# Design review: a nanobody against a Tepidiphilus S30EA protein

The target is the sigma 54 modulation protein / S30EA ribosomal protein of Tepidiphilus, possibly a single domain of it, and the binder is a 117-residue nanobody.

Target sequence: MKLELVCEGQTCHEIDKEELANRFSGAIRRFRDRVTWARVKLVDVRDETGAWAKRCVVQMRLRQRPQVVFAVTERVAQLAVERAVKRVQRVLERRFARPQTMPLPA

Starting design: QLQLVESGGGLVQAGGSLRLSCTASGSADFMGWFRQGPGKEREFVAVINWDSGRAYYVDSVKGRFTISRDNAKNTLYLQMNSLKSEDTAVYYCAAFILGGPPGTPYWGKGTRVTVSS

Structure prediction before any mutation:
Amino acid sequence: MKLELVCEGQTCHEIDKEELANRFSGAIRRFRDRVTWARVKLVDVRDETGAWAKRCVVQMRLRQRPQVVFAVTERVAQLAVERAVKRVQRVLERRFARPQTMPLPA
Amino acid sequence: QLQLVESGGGLVQAGGSLRLSCTASGSADFMGWFRQGPGKEREFVAVINWDSGRAYYVDSVKGRFTISRDNAKNTLYLQMNSLKSEDTAVYYCAAFILGGPPGTPYWGKGTRVTVSS
């Protein structure tokens, strides 16, 4: 499994890249043989009021499943990361944690 | 309504120190500091996860500023050391509640920090 971290603009100066990589790797770790590649991108965006915000875009390529793409937008990059990490965990558990345990004994 | 009251701003010479405080009237998931320098937009300085105490900083203040909290007093702090003229700004306390709509922080009124050379 390969994890790419990309940041653009002022967001690059507000994050700890090593910690970010550790957070997402931890979230994927239980399913690392099911996720072939992941990318986390942090960018500056304007929110609906015109104020600067931070968007965390997550892309994951999965074995034998459609890829997952989602984004989280917050005023603080670390909040966007926290919400994105939680969503990664939920998505992977939903796709893989119990694929065979739920249908017993149909 | 969550209310935030900052204090501790003032005039300080370059290389000096200041400690900012922010008292909150209620609970938040993250609290942090933003600043707005002359002619600039409000920018991120530091944030702390209230429950874990984990702190995050913009690169320009790493090693000089320390964010902390006192749960018992519901108070956020920013210790600013080795101050530079570029740190001159109005510093705003911010609070974030993850259960509500994203991108809508509570703001304090700000406290002014002026660093003279």

All structures, and all verdicts on whether binding rises, falls or holds, are computed rather than measured. Numbering is sequential along each chain and follows no antibody scheme.

The starting design sits over target Val76 and Leu79. Binder Phe34, Phe44, Val47 and Phe96 surround the valine, while Phe30, Phe96 and Leu98 cover the leucine. Around this core, binder Glu41 forms a salt bridge with target Arg46, binder Asp59 pairs backbones with target His13, and binder Arg54 and Tyr56 engage target Glu19. The CDR3 loop also meets target Glu74, Arg75 and Arg83. Each mutant is made from, and compared with, the incumbent, the best design so far.

## The flanks of CDR2 and the CDR3 loop

The first mutant combines p.Val47Pro and p.Tyr56Val on either side of CDR2. Val47 rests on target Val76, while Tyr56 hydrogen-bonds to target Glu19 and lies against it and Gln78. Set against the incumbent, this mutant is a weaker predicted binder. It has no reliable pose. Proline may distort the strand, and valine cannot supply tyrosine's hydrogen bond.

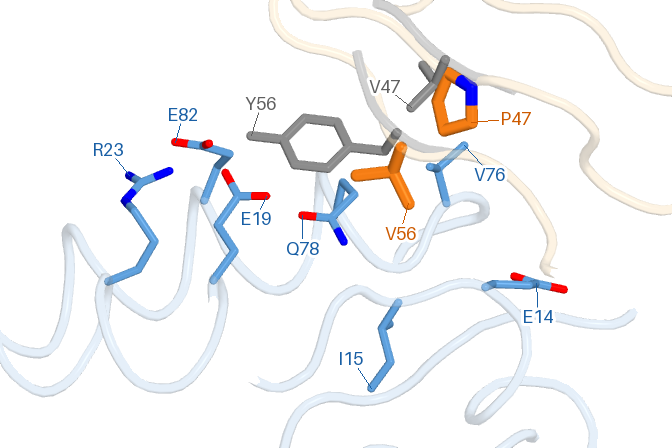
Mutations p.Val47Pro and p.Tyr56Val are laid onto the earlier pose, with old side chains gray, new ones orange, and target residues, including Glu19, Val76 and Gln78, blue. These views use one predicted model apiece and draw its polar contacts as dashes; the text goes by what most predictions agree on, which may be fewer bonds.

Mutation p.Tyr56Asn shortens the same tyrosine, and p.Gly103Glu replaces a CDR3 glycine whose backbone bonds to target Glu74. If both are introduced, binding is expected to weaken. The new contacts are uncertain, but lost reach at 56 or repulsion between the glutamates could be responsible.

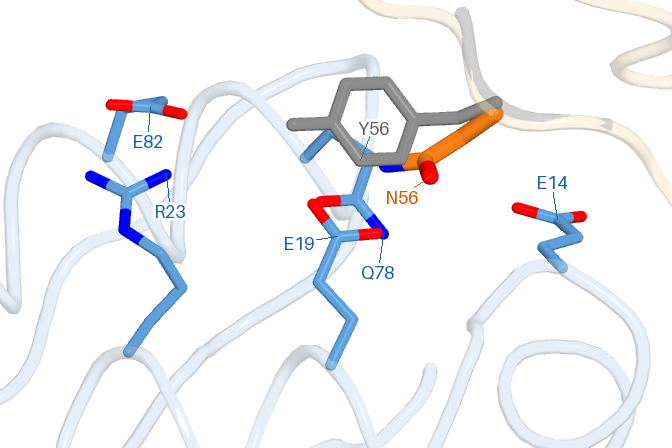
Mutation p.Tyr56Asn is laid onto the earlier pose near target Glu19 and Gln78.

The binder is altered by p.Pro101Asn, at a site without stable target contact, and p.Gly103Tyr, at the glycine bonded to target Glu74. Its modelled grip tightens, and this mutant becomes the incumbent. Tyr103 lies against target Asp47 and Thr73 and makes a backbone hydrogen bond to target Arg75. Asn101 finds no lasting partner, and binder Leu98 loses its backbone bond to target Arg83. The added ring surface plausibly helps, although removing the proline may also matter.

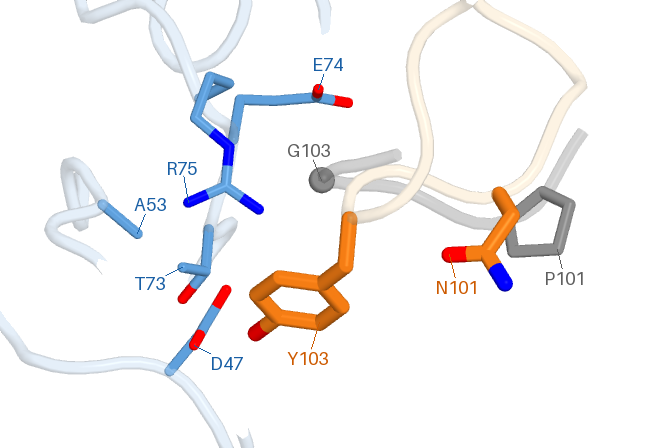
Mutations p.Pro101Asn and p.Gly103Tyr appear with target Asp47, Thr73, Glu74 and Arg75.

## Around target Leu79 and Glu19

Mutation p.Leu98Tyr enlarges a CDR3 residue that leans on target Leu79 and Arg83. In simulations of the complex, the mutant is predicted to bind less favorably than the incumbent. No dependable placement emerges. A long, rigid ring may fit this helix face less well than leucine does.

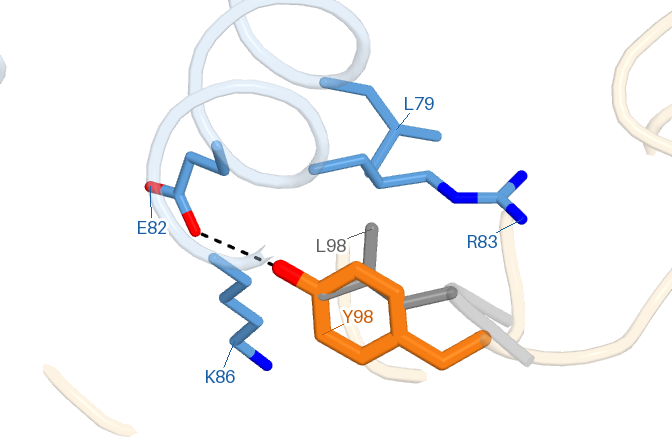
Mutation p.Leu98Tyr is shown with target Leu79, Glu82, Arg83 and Lys86.

Nearby, p.Phe96Trp replaces the ring that contacts target Arg75, Val76 and Leu79. This mutant is predicted to be a far weaker binder than the incumbent. Its pose is unresolved, and the likely cause is an indole too bulky for the core.

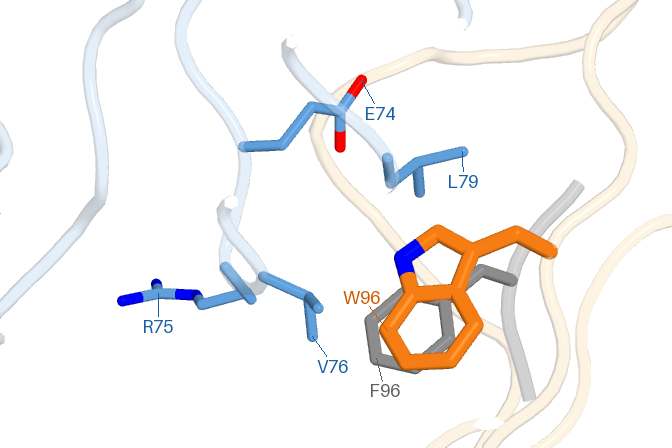
Mutation p.Phe96Trp is shown among target Arg75, Val76 and Leu79.

Mutation p.Arg54Leu removes the salt bridge to target Glu19, while p.Tyr103Asp removes the ring beside target Asp47 and Thr73. With both introduced, binding is expected to weaken sharply. The model gives no trustworthy contacts, but aspartate is probably unwelcome near target Asp47 and Glu74. The share due to Leu54 is unknown.

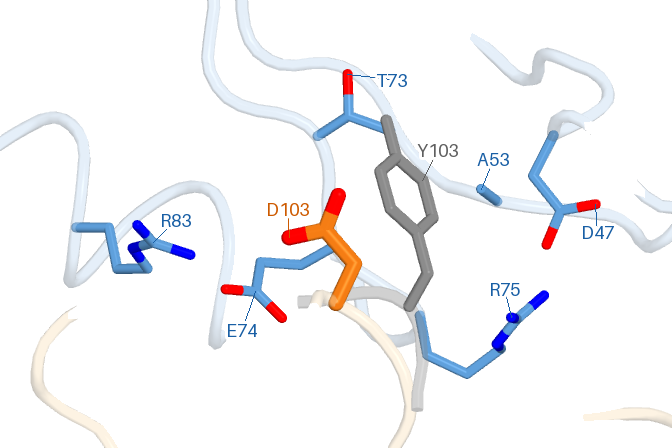
Mutation p.Tyr103Asp is laid onto the earlier pose near target Asp47, Thr73 and Glu74.

The binder is altered by p.Tyr56Ser, opposite target Glu19 and Gln78, and p.Leu98Trp, opposite target Leu79 and Arg83. Its computed grip loosens greatly, and it settles into no clear position. Serine may leave a gap while tryptophan crowds the helix.

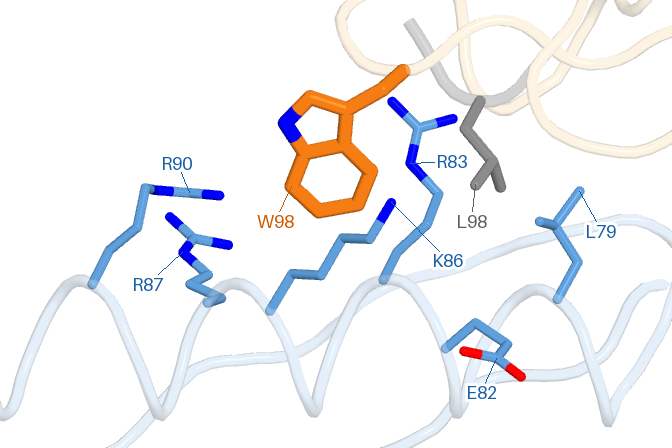
Mutation p.Leu98Trp appears beside target Leu79, Arg83 and Lys86.

Mutation p.Tyr56Asn, at the contact with target Glu19 and Gln78, is now paired with p.Phe96Tyr, over target Arg75, Val76 and Leu79. The mutant's computed binding is far less favorable than the incumbent's. It cannot be placed reliably. Burying a hydroxyl among nonpolar groups could add to any cost of shortening residue 56.

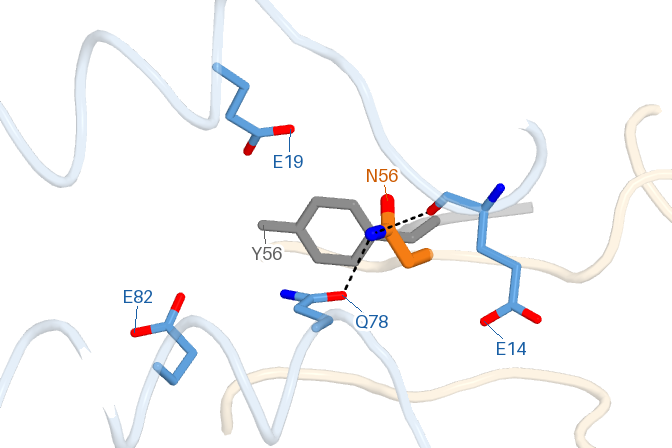
Mutation p.Tyr56Asn is shown with target Glu14, Glu19, Gln78 and Glu82.

In CDR2, p.Asp51Ala changes a residue with no regular target partner, and p.Arg54His changes the arginine bridged to target Glu19. The mutant is a stronger predicted binder and becomes the incumbent. Neither new residue holds a target contact, and packing is lost between binder Val47 and target Val76 and between binder Tyr56 and target Glu19. The contacts do not explain the gain, though the salt bridge appears dispensable in this pairing.

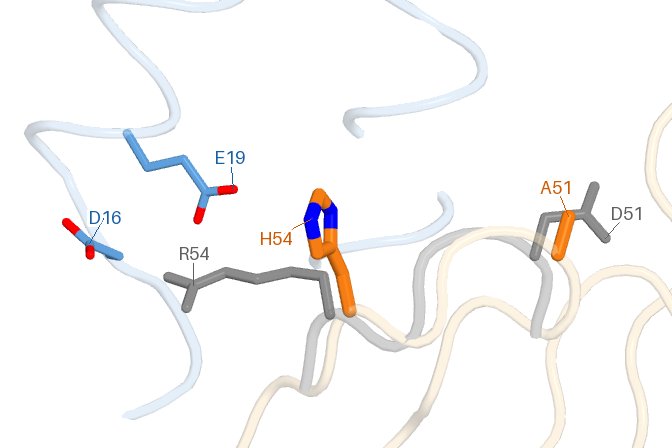
Mutations p.Asp51Ala and p.Arg54His appear with target Asp16 and Glu19.

## The rim near target Glu74 and Gln78

Mutations p.Tyr56Ser and p.Tyr103Asp remove two rings. In this incumbent, Tyr56 rests on target Gln78, while Tyr103 has no persistent contact. If both changes are made, binding is predicted to fall steeply. No credible pose results. Lost packing at 56 or an added charge near target Glu74 might account for the fall.

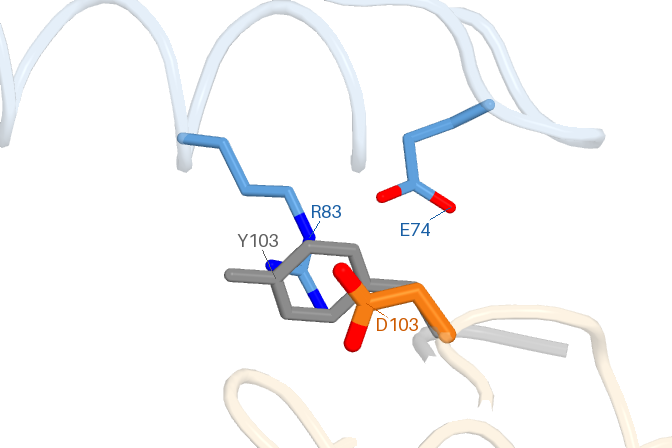
Mutation p.Tyr103Asp is laid onto the earlier pose beside target Glu74 and Arg83.

The binder is altered by p.Pro102Gly, at a CDR3 proline that by now makes no consistent target contact. Its predicted grip tightens greatly, making this mutant the incumbent. Gly102 only grazes target Glu74 and Arg83, but binder Tyr103 gains packing against target Glu74 and Leu79 and a backbone hydrogen bond to that glutamate. Binder Phe34 and Phe96 let go of target Arg75. Glycine allows backbone angles that proline forbids, which probably lets the loop seat the neighboring tyrosine.

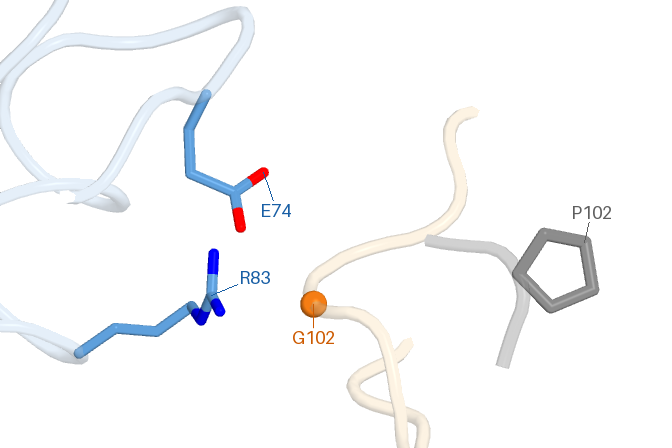
Mutation p.Pro102Gly is shown near target Glu74 and Arg83, with the old binder laid onto the new pose.

Mutation p.Tyr103Lys replaces that tyrosine, which now spans target Glu74, Leu79 and Arg83. In simulations, the mutant is predicted to bind far less favorably than the incumbent. Lysine merely brushes target Glu74, although binder Tyr56, Leu98 and Pro105 pick up packing elsewhere. A charge opposite to the glutamate's seems a poor substitute for the ring's broad surface.

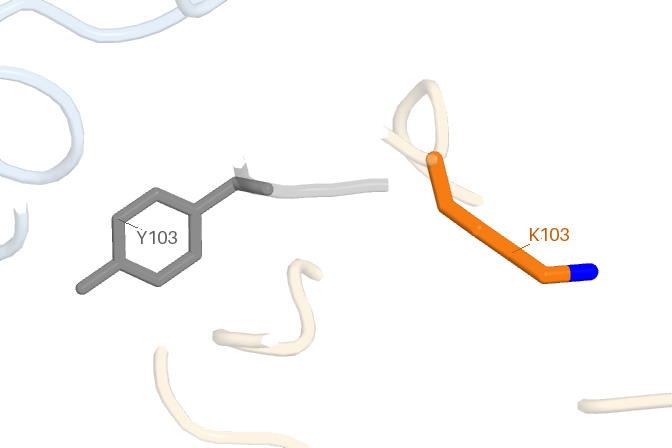
Mutation p.Tyr103Lys is shown with the old binder laid onto the new pose and no target residue close enough to draw.

Mutation p.Val47Leu lengthens a side chain that, in this incumbent, again touches target Val76. The mutant is predicted to be a roughly equivalent binder, so the incumbent stays. Leu47 reaches target Gln78 and Leu79 instead, apparently trading one contact for others of similar worth.

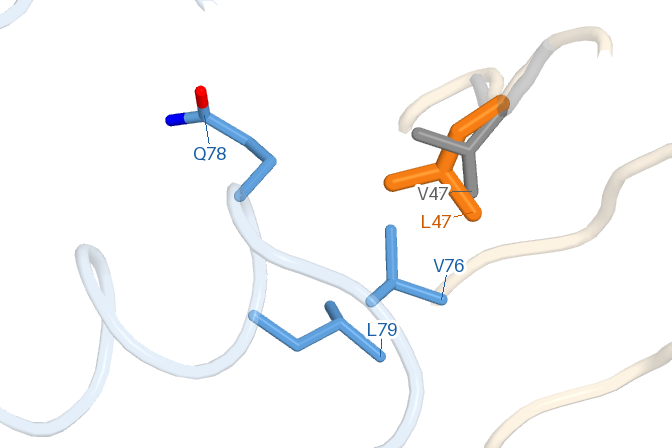
Mutation p.Val47Leu appears with target Val76, Gln78 and Leu79.

Mutation p.Tyr103Asn puts a small amide in place of the ring against target Glu74, Leu79 and Arg83. If it is introduced, binding is expected to weaken greatly. Asn103 touches and hydrogen-bonds to target Glu74 but gives up the other two partners, while binder Leu98 regains target Leu79. Engaging the glutamate alone seems insufficient.

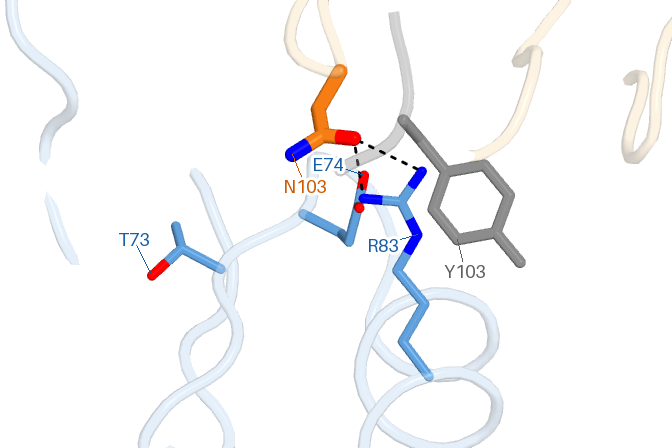
Mutation p.Tyr103Asn is shown near target Thr73, Glu74 and Arg83, with the old binder laid onto the new pose.

The binder is altered by p.Asn101Ser, where asparagine skims target Arg83, and p.Tyr103Glu, at the same ring beside target Glu74. Its modelled grip becomes much looser, with no well-defined pose. Losing the ring and bringing like charges together is the likelier cause, but the serine's effect is not isolated.

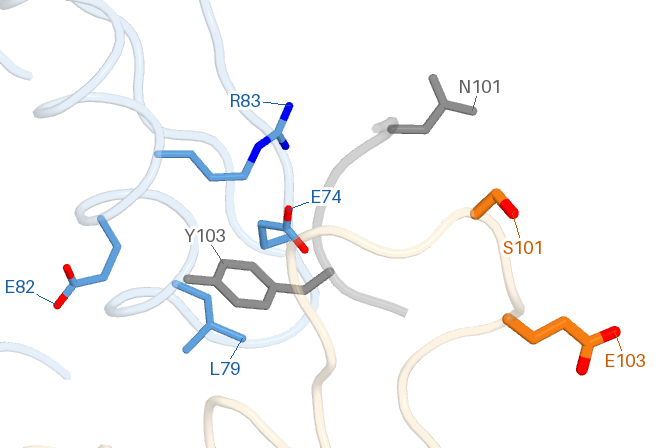
Mutations p.Asn101Ser and p.Tyr103Glu are laid onto the earlier pose near target Glu74, Leu79 and Arg83.

Mutation p.Tyr56Thr replaces the tyrosine that bonds to target Glu19 and rests on Gln78, while p.Tyr103His shrinks the ring across target Glu74, Leu79 and Arg83. The mutant's modelled binding is less favorable than the incumbent's. Thr56 contacts target Ile15 and Gln78 without the hydrogen bond, and His103 scarcely reaches target Thr73 and Glu74. New packing by binder Phe30, Val47 and His54 apparently fails to compensate.

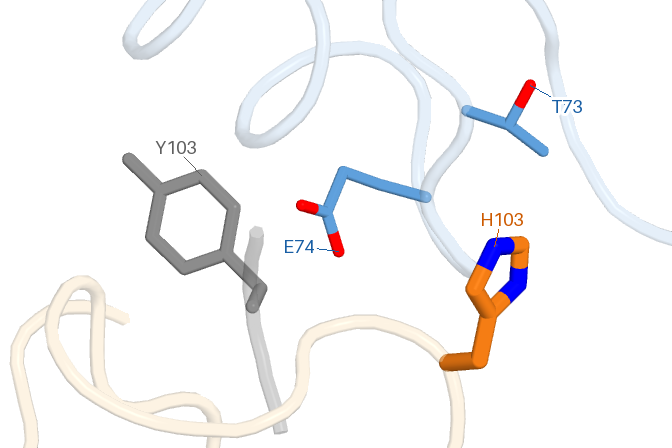
Mutation p.Tyr103His is shown near target Thr73 and Glu74, with the old binder laid onto the new pose.

## The core at target Val76 and Leu79

Mutation p.Phe96Ile exchanges the ring on target Val76 and Leu79 for a branched aliphatic group. Set against the incumbent, the mutant is a far weaker predicted binder. Its contacts cannot be assigned with confidence. Together with the tryptophan result, this suggests that the site needs phenylalanine's size and shape as well as its hydrophobicity.

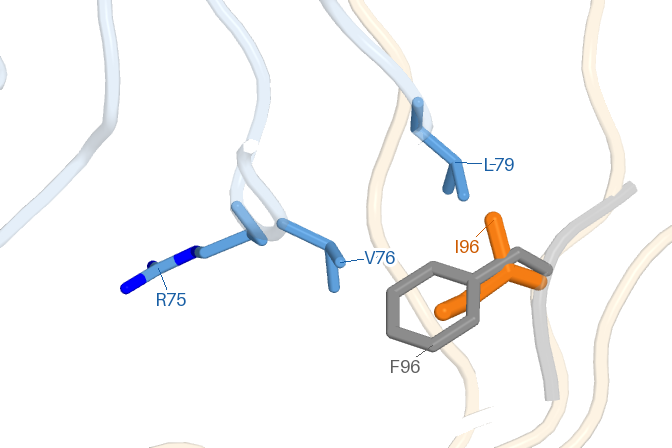
Mutation p.Phe96Ile is laid onto the earlier pose beside target Arg75, Val76 and Leu79.

Mutation p.Phe96Met changes the same core contact, and p.Tyr103Phe strips the hydroxyl from the ring against target Glu74, Leu79 and Arg83. With both introduced, binding is predicted to weaken severely. No convincing pose emerges. Flexible methionine may fill the core poorly, but a role for the hydroxyl cannot be excluded.

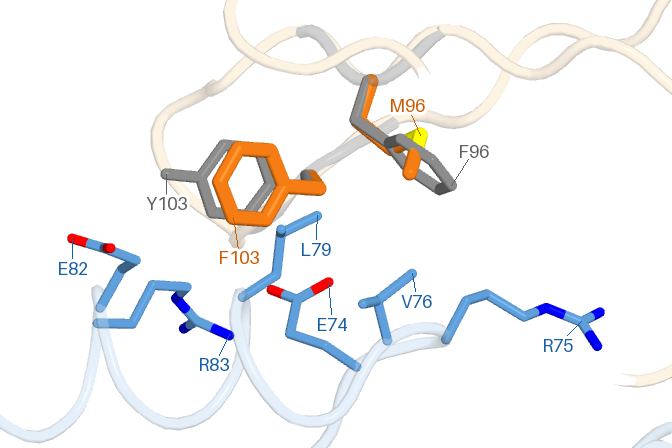
Mutations p.Phe96Met and p.Tyr103Phe are laid onto the earlier pose near target Glu74, Val76, Leu79 and Arg83.

## The whole interface

The best design of the series carries p.Asp51Ala, p.Arg54His, p.Pro101Asn, p.Pro102Gly and p.Gly103Tyr. It is predicted to bind far better than the start, and its interface is modelled with confidence.

Final design: QLQLVESGGGLVQAGGSLRLSCTASGSADFMGWFRQGPGKEREFVAVINWASGHAYYVDSVKGRFTISRDNAKNTLYLQMNSLKSEDTAVYYCAAFILGGNGYTPYWGKGTRVTVSS

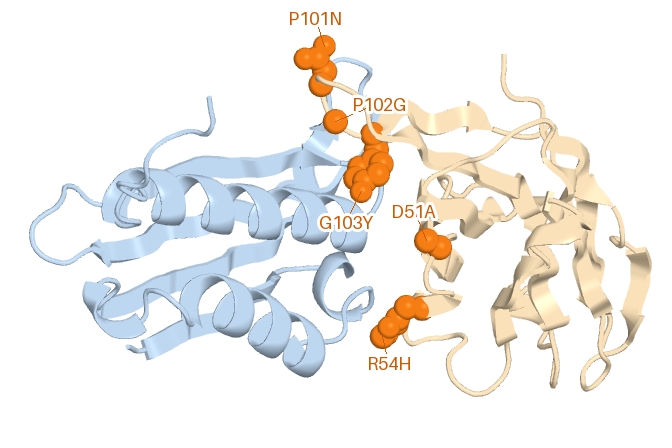
The final complex shows the target in pale blue and the binder in pale orange, with side chains that differ from the start as orange spheres.

The predictions favor a closely fitted nonpolar cover for target Val76 and Leu79. Binder position 96 prefers phenylalanine to both tryptophan and isoleucine, position 98 prefers leucine to tyrosine, and position 47 accepts valine or leucine. Binder Phe30, Phe34 and Phe44 complete the cover, while binder Glu41 holds target Arg46 and Trp52, and binder Val58 and Asp59 meet target His13. These supporting positions are never varied, so their preferences remain open.

At the rim, the predictions favor binder Tyr103 lying across target Glu74, Leu79 and Arg83, with a flexible Gly102 beside it. They also favor keeping binder Tyr56 against target Glu19 and Gln78, although every replacement there comes with a second mutation. A salt bridge from binder position 54 appears unnecessary, at least alongside Ala51. The changes to avoid in the binder are reshaping 96, adding aromatic bulk at 98, restoring proline at 102, and replacing Tyr103 with a small polar or charged side chain.